# Designing a minibinder against the Cryptococcus CipC-like protein

A binder to this site on the CipC-like antibiotic response protein of Cryptococcus has to cover a helical surface of mixed chemistry. Leucine, phenylalanine and methionine side chains lie among glycines and alanines that leave the backbone exposed, with charges of both signs nearby. The problem is to bury the nonpolar parts while leaving the polar groups with partners or access to water.

Target sequence: MGLFDFFNNDPSGRDEVYNLDPNNQQHKAKLSHELIGGAAGFEAMKAYENHVARNGKPPSHAMAKEILAGLAAAEVDKLFETKGLDGWDREEAKRHARAQAERALDQSGQY

Starting binder, 81 residues: SEEIIKKLIKELKKLAKKLIKDIKKYYKKKGYPEEDIVIKLLEYYYDILSNDKDISLTSLKFIANSLESVAKEFEEIEKSQ

Modelled complex:
Amino acid sequence: MGLFDFFNNDPSGRDEVYNLDPNNQQHKAKLSHELIGGAAGFEAMKAYENHVARNGKPPSHAMAKEILAGLAAAEVDKLFETKGLDGWDREEAKRHARAQAERALDQSGQY
Amino acid sequence: SEEIIKKLIKELKKLAKKLIKDIKKYYKKKGYPEEDIVIKLLEYYYDILSNDKDISLTSLKFIANSLESVAKEFEEIEKSQ
Repeated sequence: MGLFDFFNNDPSGRDEVYNLDPNNQQHKAKLSHELIGGAAGFEAMKAYENHVARNGKPPSHAMAKEILAGLAAAEVDKLFETKGLDGWDREEAKRHARAQAERALDQSGQY
Repeated sequence: SEEIIKKLIKELKKLAKKLIKDIKKYYKKKGYPEEDIVIKLLEYYYDILSNDKDISLTSLKFIANSLESVAKEFEEIEKSQ
């Protein structure tokens, strides 16, 4: 008998169960993944461009990737704190945002 | 050019606004809460596009790609109903 068994059998809790319907959650996950990744990538790229404007291009592609990856992770944190991203794995969001930002740098032709 | 960026921003603002409207309507029809993470993020995109004056084309592509992907996914969701 689990700690929250009475919540699972409570008729008032059935409305929240409907909101957690796997099909609804799957669609929300897909839409949210795209939007979180785009927002974090946008903000990270802006911050990276400001860094380059102040400090010049990083001396290597590897260093540029590390800077951009760190910026992307920080922007995910900011989004979670300001937009109330309930139900999302913050570390998975950081990994996704880092991958997108690094890909954009690779495709920029800077190195 | 700046003209291309300005035109793209205008079109993306239209798309973000349309998505907010259409997704809220879909949520209302299904009985879901009309304000959720997806709507909050789309409103954030609209605010970026409306208020940020120095958007580079490179950074704008993140917004464009995400809005286009969301539009396609939402269209598929609607067609499956």

All structures and effects on binding described here come from computation, and none is measured. Each step mutates the parent sequence, the best binder up to that point, and is compared with it.

## The face around target A39 and F42

Step 1 is F62V, in binder helix 3, where the phenylalanine lies against target G41, F42, M45, Q100, A101 and A104. Predicted binding is stronger, and the mutation enters the parent sequence. Valine gives up target A101 and A104 in this model but keeps the rest and adds G38. Binder S59 gains a hydrogen bond to target E49, and binder N65 reaches target R103 and Q107. A smaller side chain probably lets the helix settle closer to this glycine-lined surface.

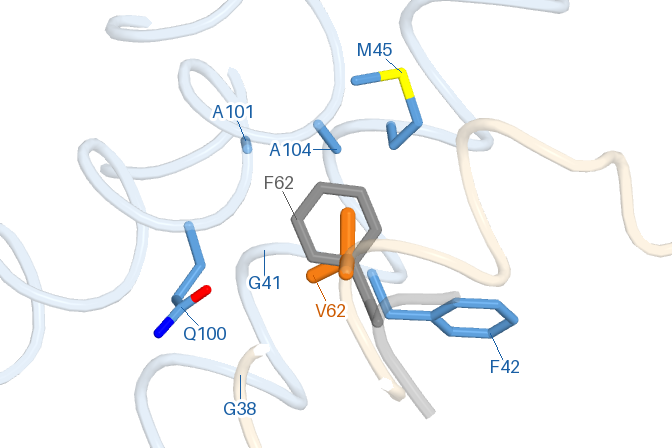
F62V beside target G38, G41, F42 and M45, with the old side chain in gray, the new one in orange and target residues in blue. In every panel, a dashed line is a polar contact in that particular model; only those that persist from model to model count as bonds in the text.

Step 2, Y45I, replaces a helix 2 tyrosine that touches target L35, G38 and A39 and hydrogen-bonds to the backbone of L35 and A39. Predicted affinity is about the same, so the parent sequence stays. Isoleucine retains only the L35 contact, while binder L41 picks up target I36. The tyrosine's hydrogen bonds appear dispensable when a branched hydrophobic residue takes its place.

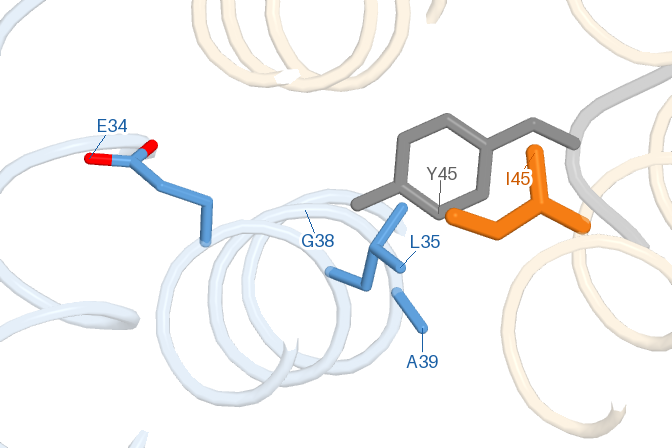
Y45I with target E34, L35, G38 and A39.

In step 3, I55L changes a binder loop residue that rests against target F42. The variant comes out level in the prediction and is not kept. Leucine touches the same ring, although binder S59 loses its bond to target E49. Either aliphatic shape seems adequate here.

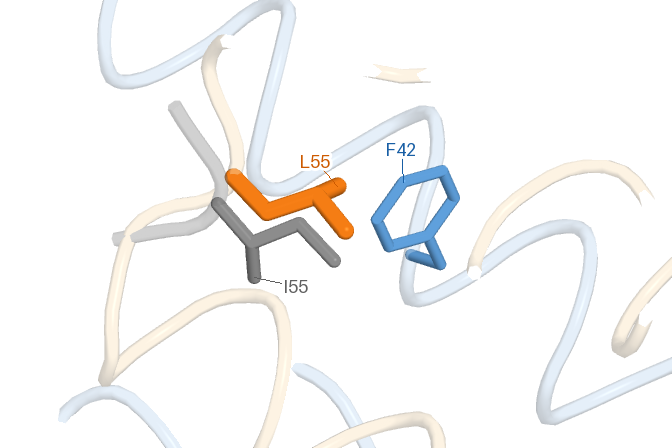
I55L next to target F42.

Step 4 makes Y44K in helix 2, where the tyrosine contacts target L3 and F6 and hydrogen-bonds to target E43. Predicted binding hardly changes, and the parent sequence stands. Lysine finds no lasting partner, but other contacts appear, including a salt bridge from binder E68 to target R103. Either the tyrosine contributes little or those gains offset its loss.

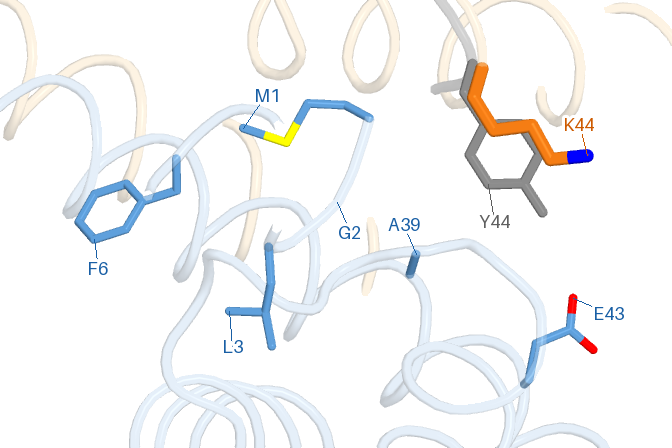
Y44K with target L3, F6, A39 and E43.

Step 5 is V62W, at the valine that sits against target G38, G41, F42, M45 and Q100. Predicted binding is far weaker, and valine stays. The variant cannot be placed reliably on the target, so its contacts are unknown. Given that valine also beats phenylalanine, the likely cause is too little room for a large ring.

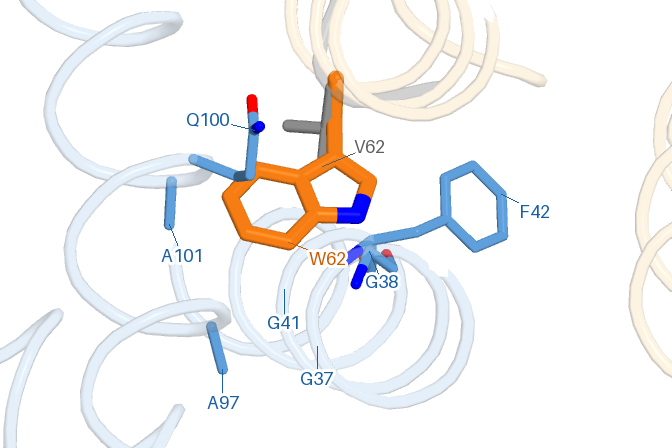
V62W laid onto the earlier design's pose, near target G37, G38, G41, F42 and Q100.

## The flank at target W88

Step 6 combines I37E+Y44Q in helix 2. The isoleucine touches target W88, and the tyrosine meets target L3, F6 and E43. The pair comes out ahead in the prediction, and both mutations join the parent sequence. Binder E37 still lies against W88, Q44 has no consistent target contact, and binder L41 gains target I36. Polar residues may suit these partly exposed positions, but the contacts offer no clear explanation, and neither mutation can be credited alone.

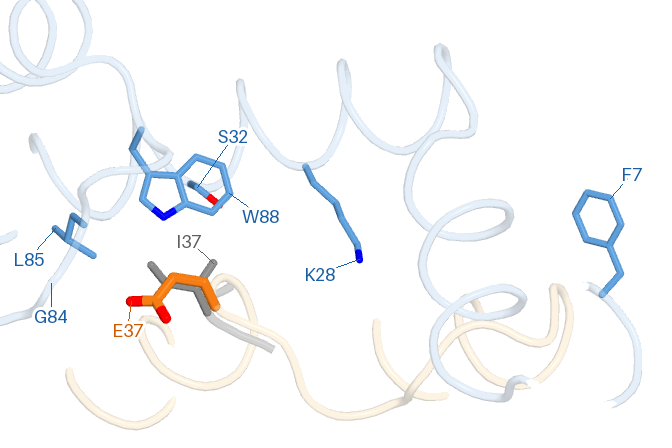
I37E with target K28, S32, L85 and W88.

## The rim at target M45 and A104

Step 7, T58L, alters a helix 3 threonine in contact with target M45 and A104. Predicted affinity is essentially unchanged, and the mutation is left out. Leucine keeps M45 and trades A104 for target E49 and S108, while binder S59 loses its hydrogen bond to E49. The gains and losses may cancel.

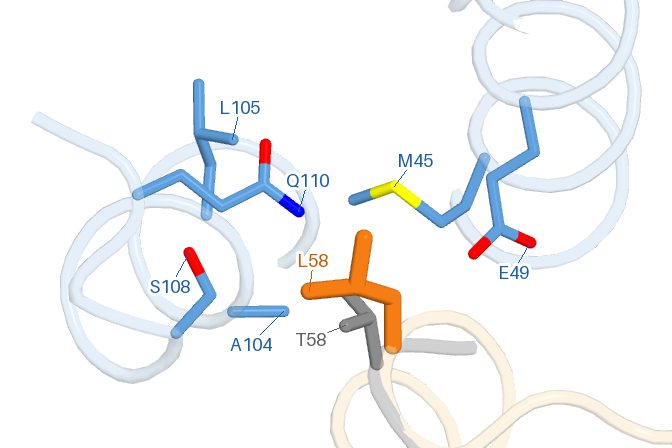
T58L among target M45, E49, A104 and S108.

Step 8 puts T58I at the same threonine, again beside target M45 and A104. This variant comes out behind in the prediction, so threonine remains. Isoleucine keeps both contacts and adds target S108, which does not explain the drop. Since leucine is tolerated, shape is a likelier cause than hydrophobicity.

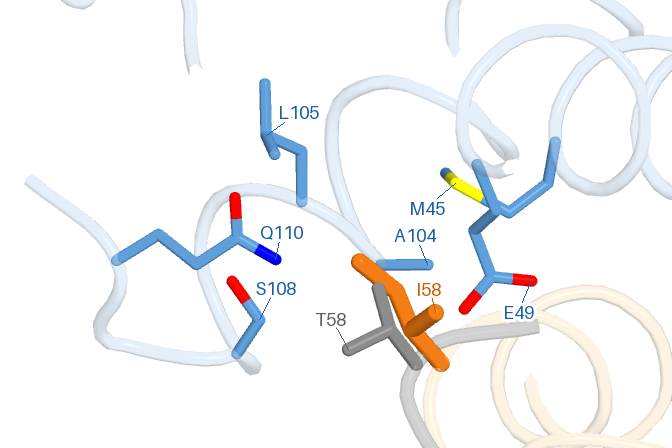
T58I among target M45, E49, A104 and S108.

## The loop near target Y18 and the helical contacts at L35 and R103

Step 9 is G31F, at a binder loop glycine that only grazes target Y18. Predicted binding is weaker, and the glycine is retained. The new ring makes no sustained contact with the target. The loop may need glycine's backbone freedom, and an unburied phenylalanine would give nothing in return.

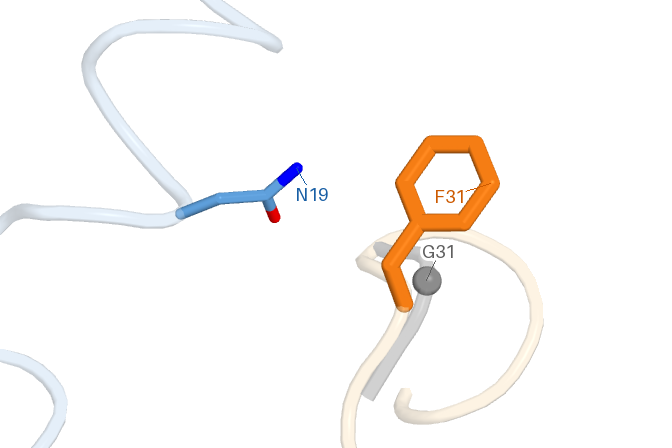
G31F near target N19, with the old binder laid onto the new pose.

Step 10 pairs D52N+N65S. Binder D52, in a loop, forms a salt bridge with target K46, while N65 in helix 3 touches target R103 and hydrogen-bonds to Q107. Predicted affinity is much lower, and neither mutation is kept. N52 offers K46 only a neutral hydrogen bond, and S65 merely brushes target E34, Q100 and R103. Losing the charge pair, the Q107 bond or both could be responsible.

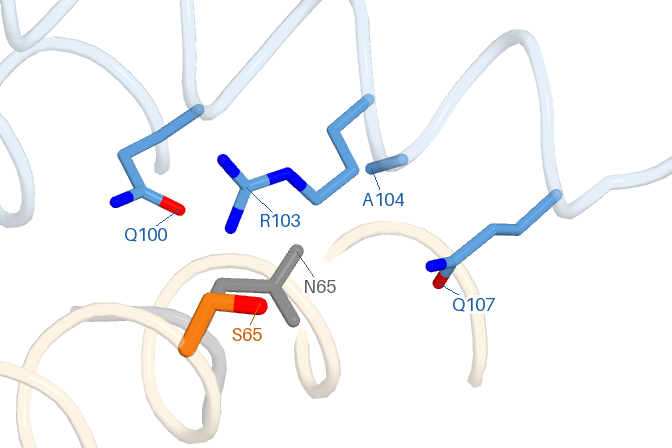
N65S with target Q100, R103, A104 and Q107.

Step 11, Y45E, returns to the tyrosine that covers target L35, G38 and A39 and bonds to the backbone there. The prediction puts this variant behind, leaving the parent sequence as it is. Glutamate touches only L35, and binder S69 loses its hydrogen bond to target E34. Isoleucine sheds the same direct contacts at no net cost, so the likely problem is a charge pressed against a nonpolar patch.

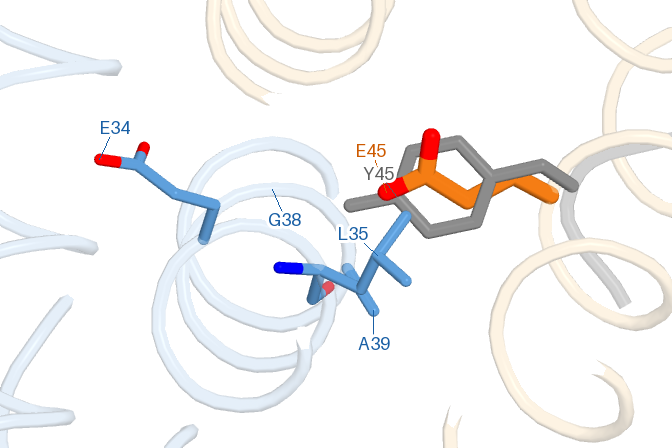
Y45E with target E34, L35, G38 and A39.

In step 12, N65Q lengthens the binder amide that meets target R103 and Q107. Predicted binding weakens, so asparagine stays. Glutamine keeps R103 but bonds to the side chain and backbone of target Q100 in place of Q107. Binder V62 loses target M45 and Q100, suggesting that the new hydrogen bonds come at the expense of nearby packing.

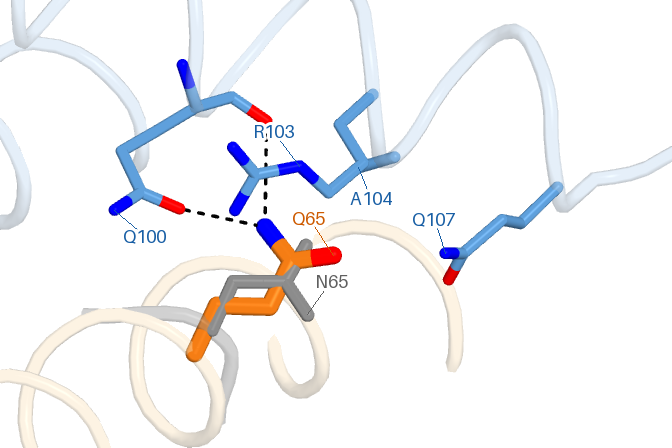
N65Q with target Q100, R103, A104 and Q107.

Step 13 makes Y32L+S80N. The binder's loop tyrosine lies against target Y18 and N24, and the helix 3 serine makes only glancing contact with target H27. Predicted affinity is lower, and the pair is dropped. L32 scarcely reaches target N19, N80 has no regular partner, and binder V62 loses target M45. The tyrosine had more contact to lose and is the likelier cause, though neither mutation is tested alone.

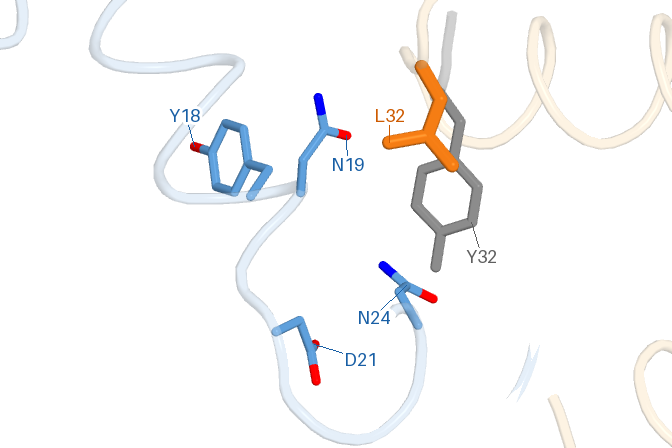
Y32L with target Y18, N19, D21 and N24.

## Between target F42 and E49

Step 14 is I48V+S59M. Both original residues touch target F42, from helices 2 and 3 respectively, and the serine also hydrogen-bonds to target E49. The pair comes out far behind in the prediction and is not adopted. V48 leaves F42 for target L3, while M59 spreads across target F42, M45, K46 and E49 without the hydrogen bond. Contacts shift as far away as binder Y32, so the binder may be reseated, by either mutation or both.

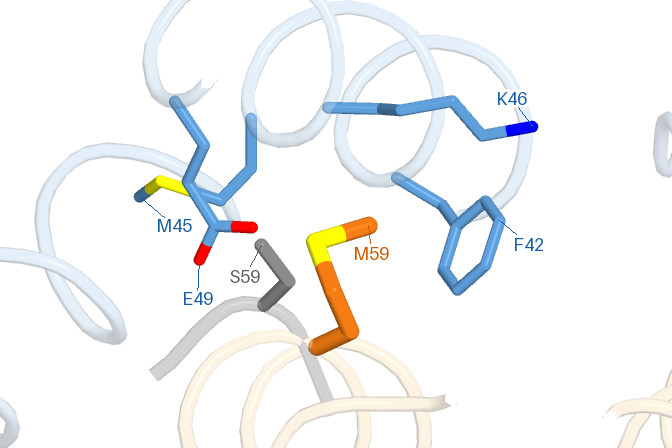
S59M with target F42, M45, K46 and E49.

Step 15 applies S59W alone to that serine between target F42 and E49. Predicted binding is much weaker, and serine is kept. Tryptophan touches target F42, M45, K46 and E49 and even preserves a hydrogen bond to E49, but binder V62 loses target Q100. Bulk probably props the helices apart, which would also fit the methionine result.

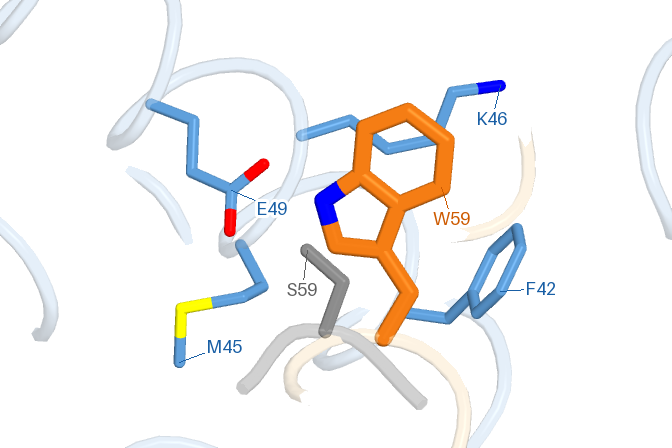
S59W with target F42, M45, K46 and E49.

## Along target K30, E34 and L35

Step 16, E73D, shortens a helix 3 glutamate that contacts target K30 and L31 and forms a salt bridge with K30. Predicted affinity is higher, and the mutation passes into the parent sequence. Aspartate keeps the salt bridge, leaves L31 and sits near the like charge of target E34, while binder L41 gains target S32. A shorter side chain may pay less to hold its salt bridge in place, but the contacts alone do not account for the gain.

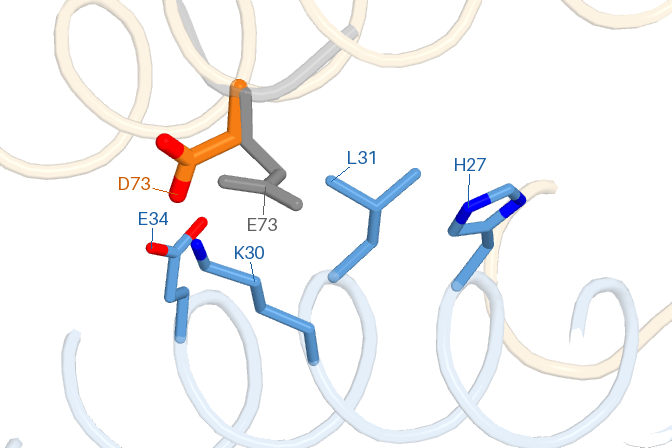
E73D with target H27, K30, L31 and E34.

Step 17 combines Y45M+N65D. The binder tyrosine touches target L35 and G38 and bonds to the backbone of L35 and A39, while the asparagine meets target R103 and Q107. Predicted binding falls sharply, and the parent sequence is unchanged. M45 of the binder covers target L35, G38 and A39 without hydrogen bonds, and D65 gains a salt bridge to R103 but loses Q107. Binder V62 also loses target M45 and A104. Disturbed central packing may outweigh the new charge pair, though the blame cannot be divided between the mutations.

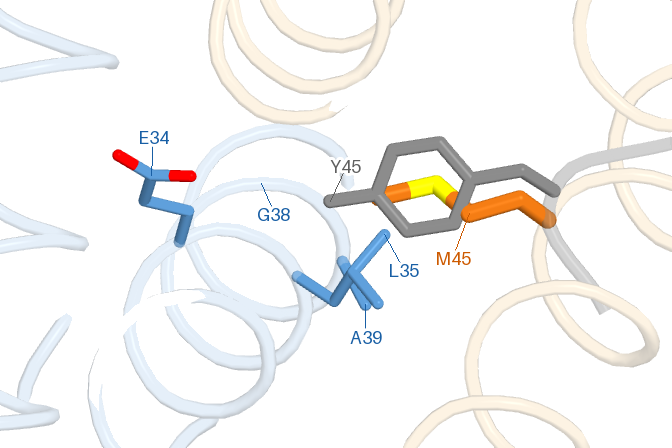
Y45M with target E34, L35, G38 and A39.

Step 18 is V70Y, at a helix 3 valine lying against target E34 and L35. Predicted affinity is far lower, so valine remains. Tyrosine touches target L31 and L35, while binder S69, K61 and P33 lose their contacts with target E34, Q107 and Y18, respectively. Such widespread losses suggest that the ring displaces the binder.

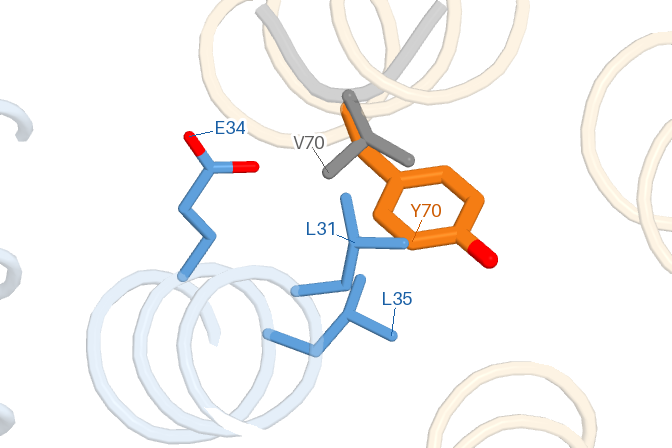
V70Y with target L31, E34 and L35.

## What this target asks of a binder

The best design carries I37E+Y44Q+F62V+E73D. Its predicted binding is far stronger than that of the starting binder, and its interface is modelled with confidence.

Final sequence: SEEIIKKLIKELKKLAKKLIKDIKKYYKKKGYPEEDEVIKLLEQYYDILSNDKDISLTSLKVIANSLESVAKDFEEIEKSQ

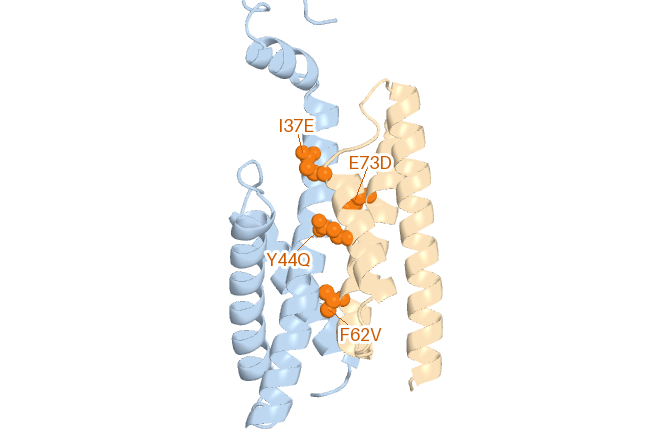
The final complex, with the target in pale blue, the binder in pale orange and the side chains that differ from the start as orange spheres.

The predictions favor a closely fitted hydrophobic center. Binder V38, L41, L42, Y45 and V70 cover the target's L31 to I36 stretch, while binder I48, I55, V62 and I63 gather around target F42. Helix 3 does best with small side chains facing the target: serine at 59 and valine at 62 and 70. Binder position 45 accepts tyrosine or isoleucine, 55 isoleucine or leucine, and 58 threonine or leucine.

Around that center, the favored design pairs binder D73 with target K30, D52 with K46, S59 with E49 and N65 with Q107. It keeps G31 and Y32 in the binder loop and accommodates polar residues at 37 and 44. The evidence for D52, Y32, E37 and Q44 comes from paired mutations and is less certain.

The predictions argue against large aromatic rings at binder positions 31, 59, 62 and 70, glutamate at 45, isoleucine at 58 and glutamine at 65. On this surface, a new contact is a poor trade when it unsettles the fit of its neighbors.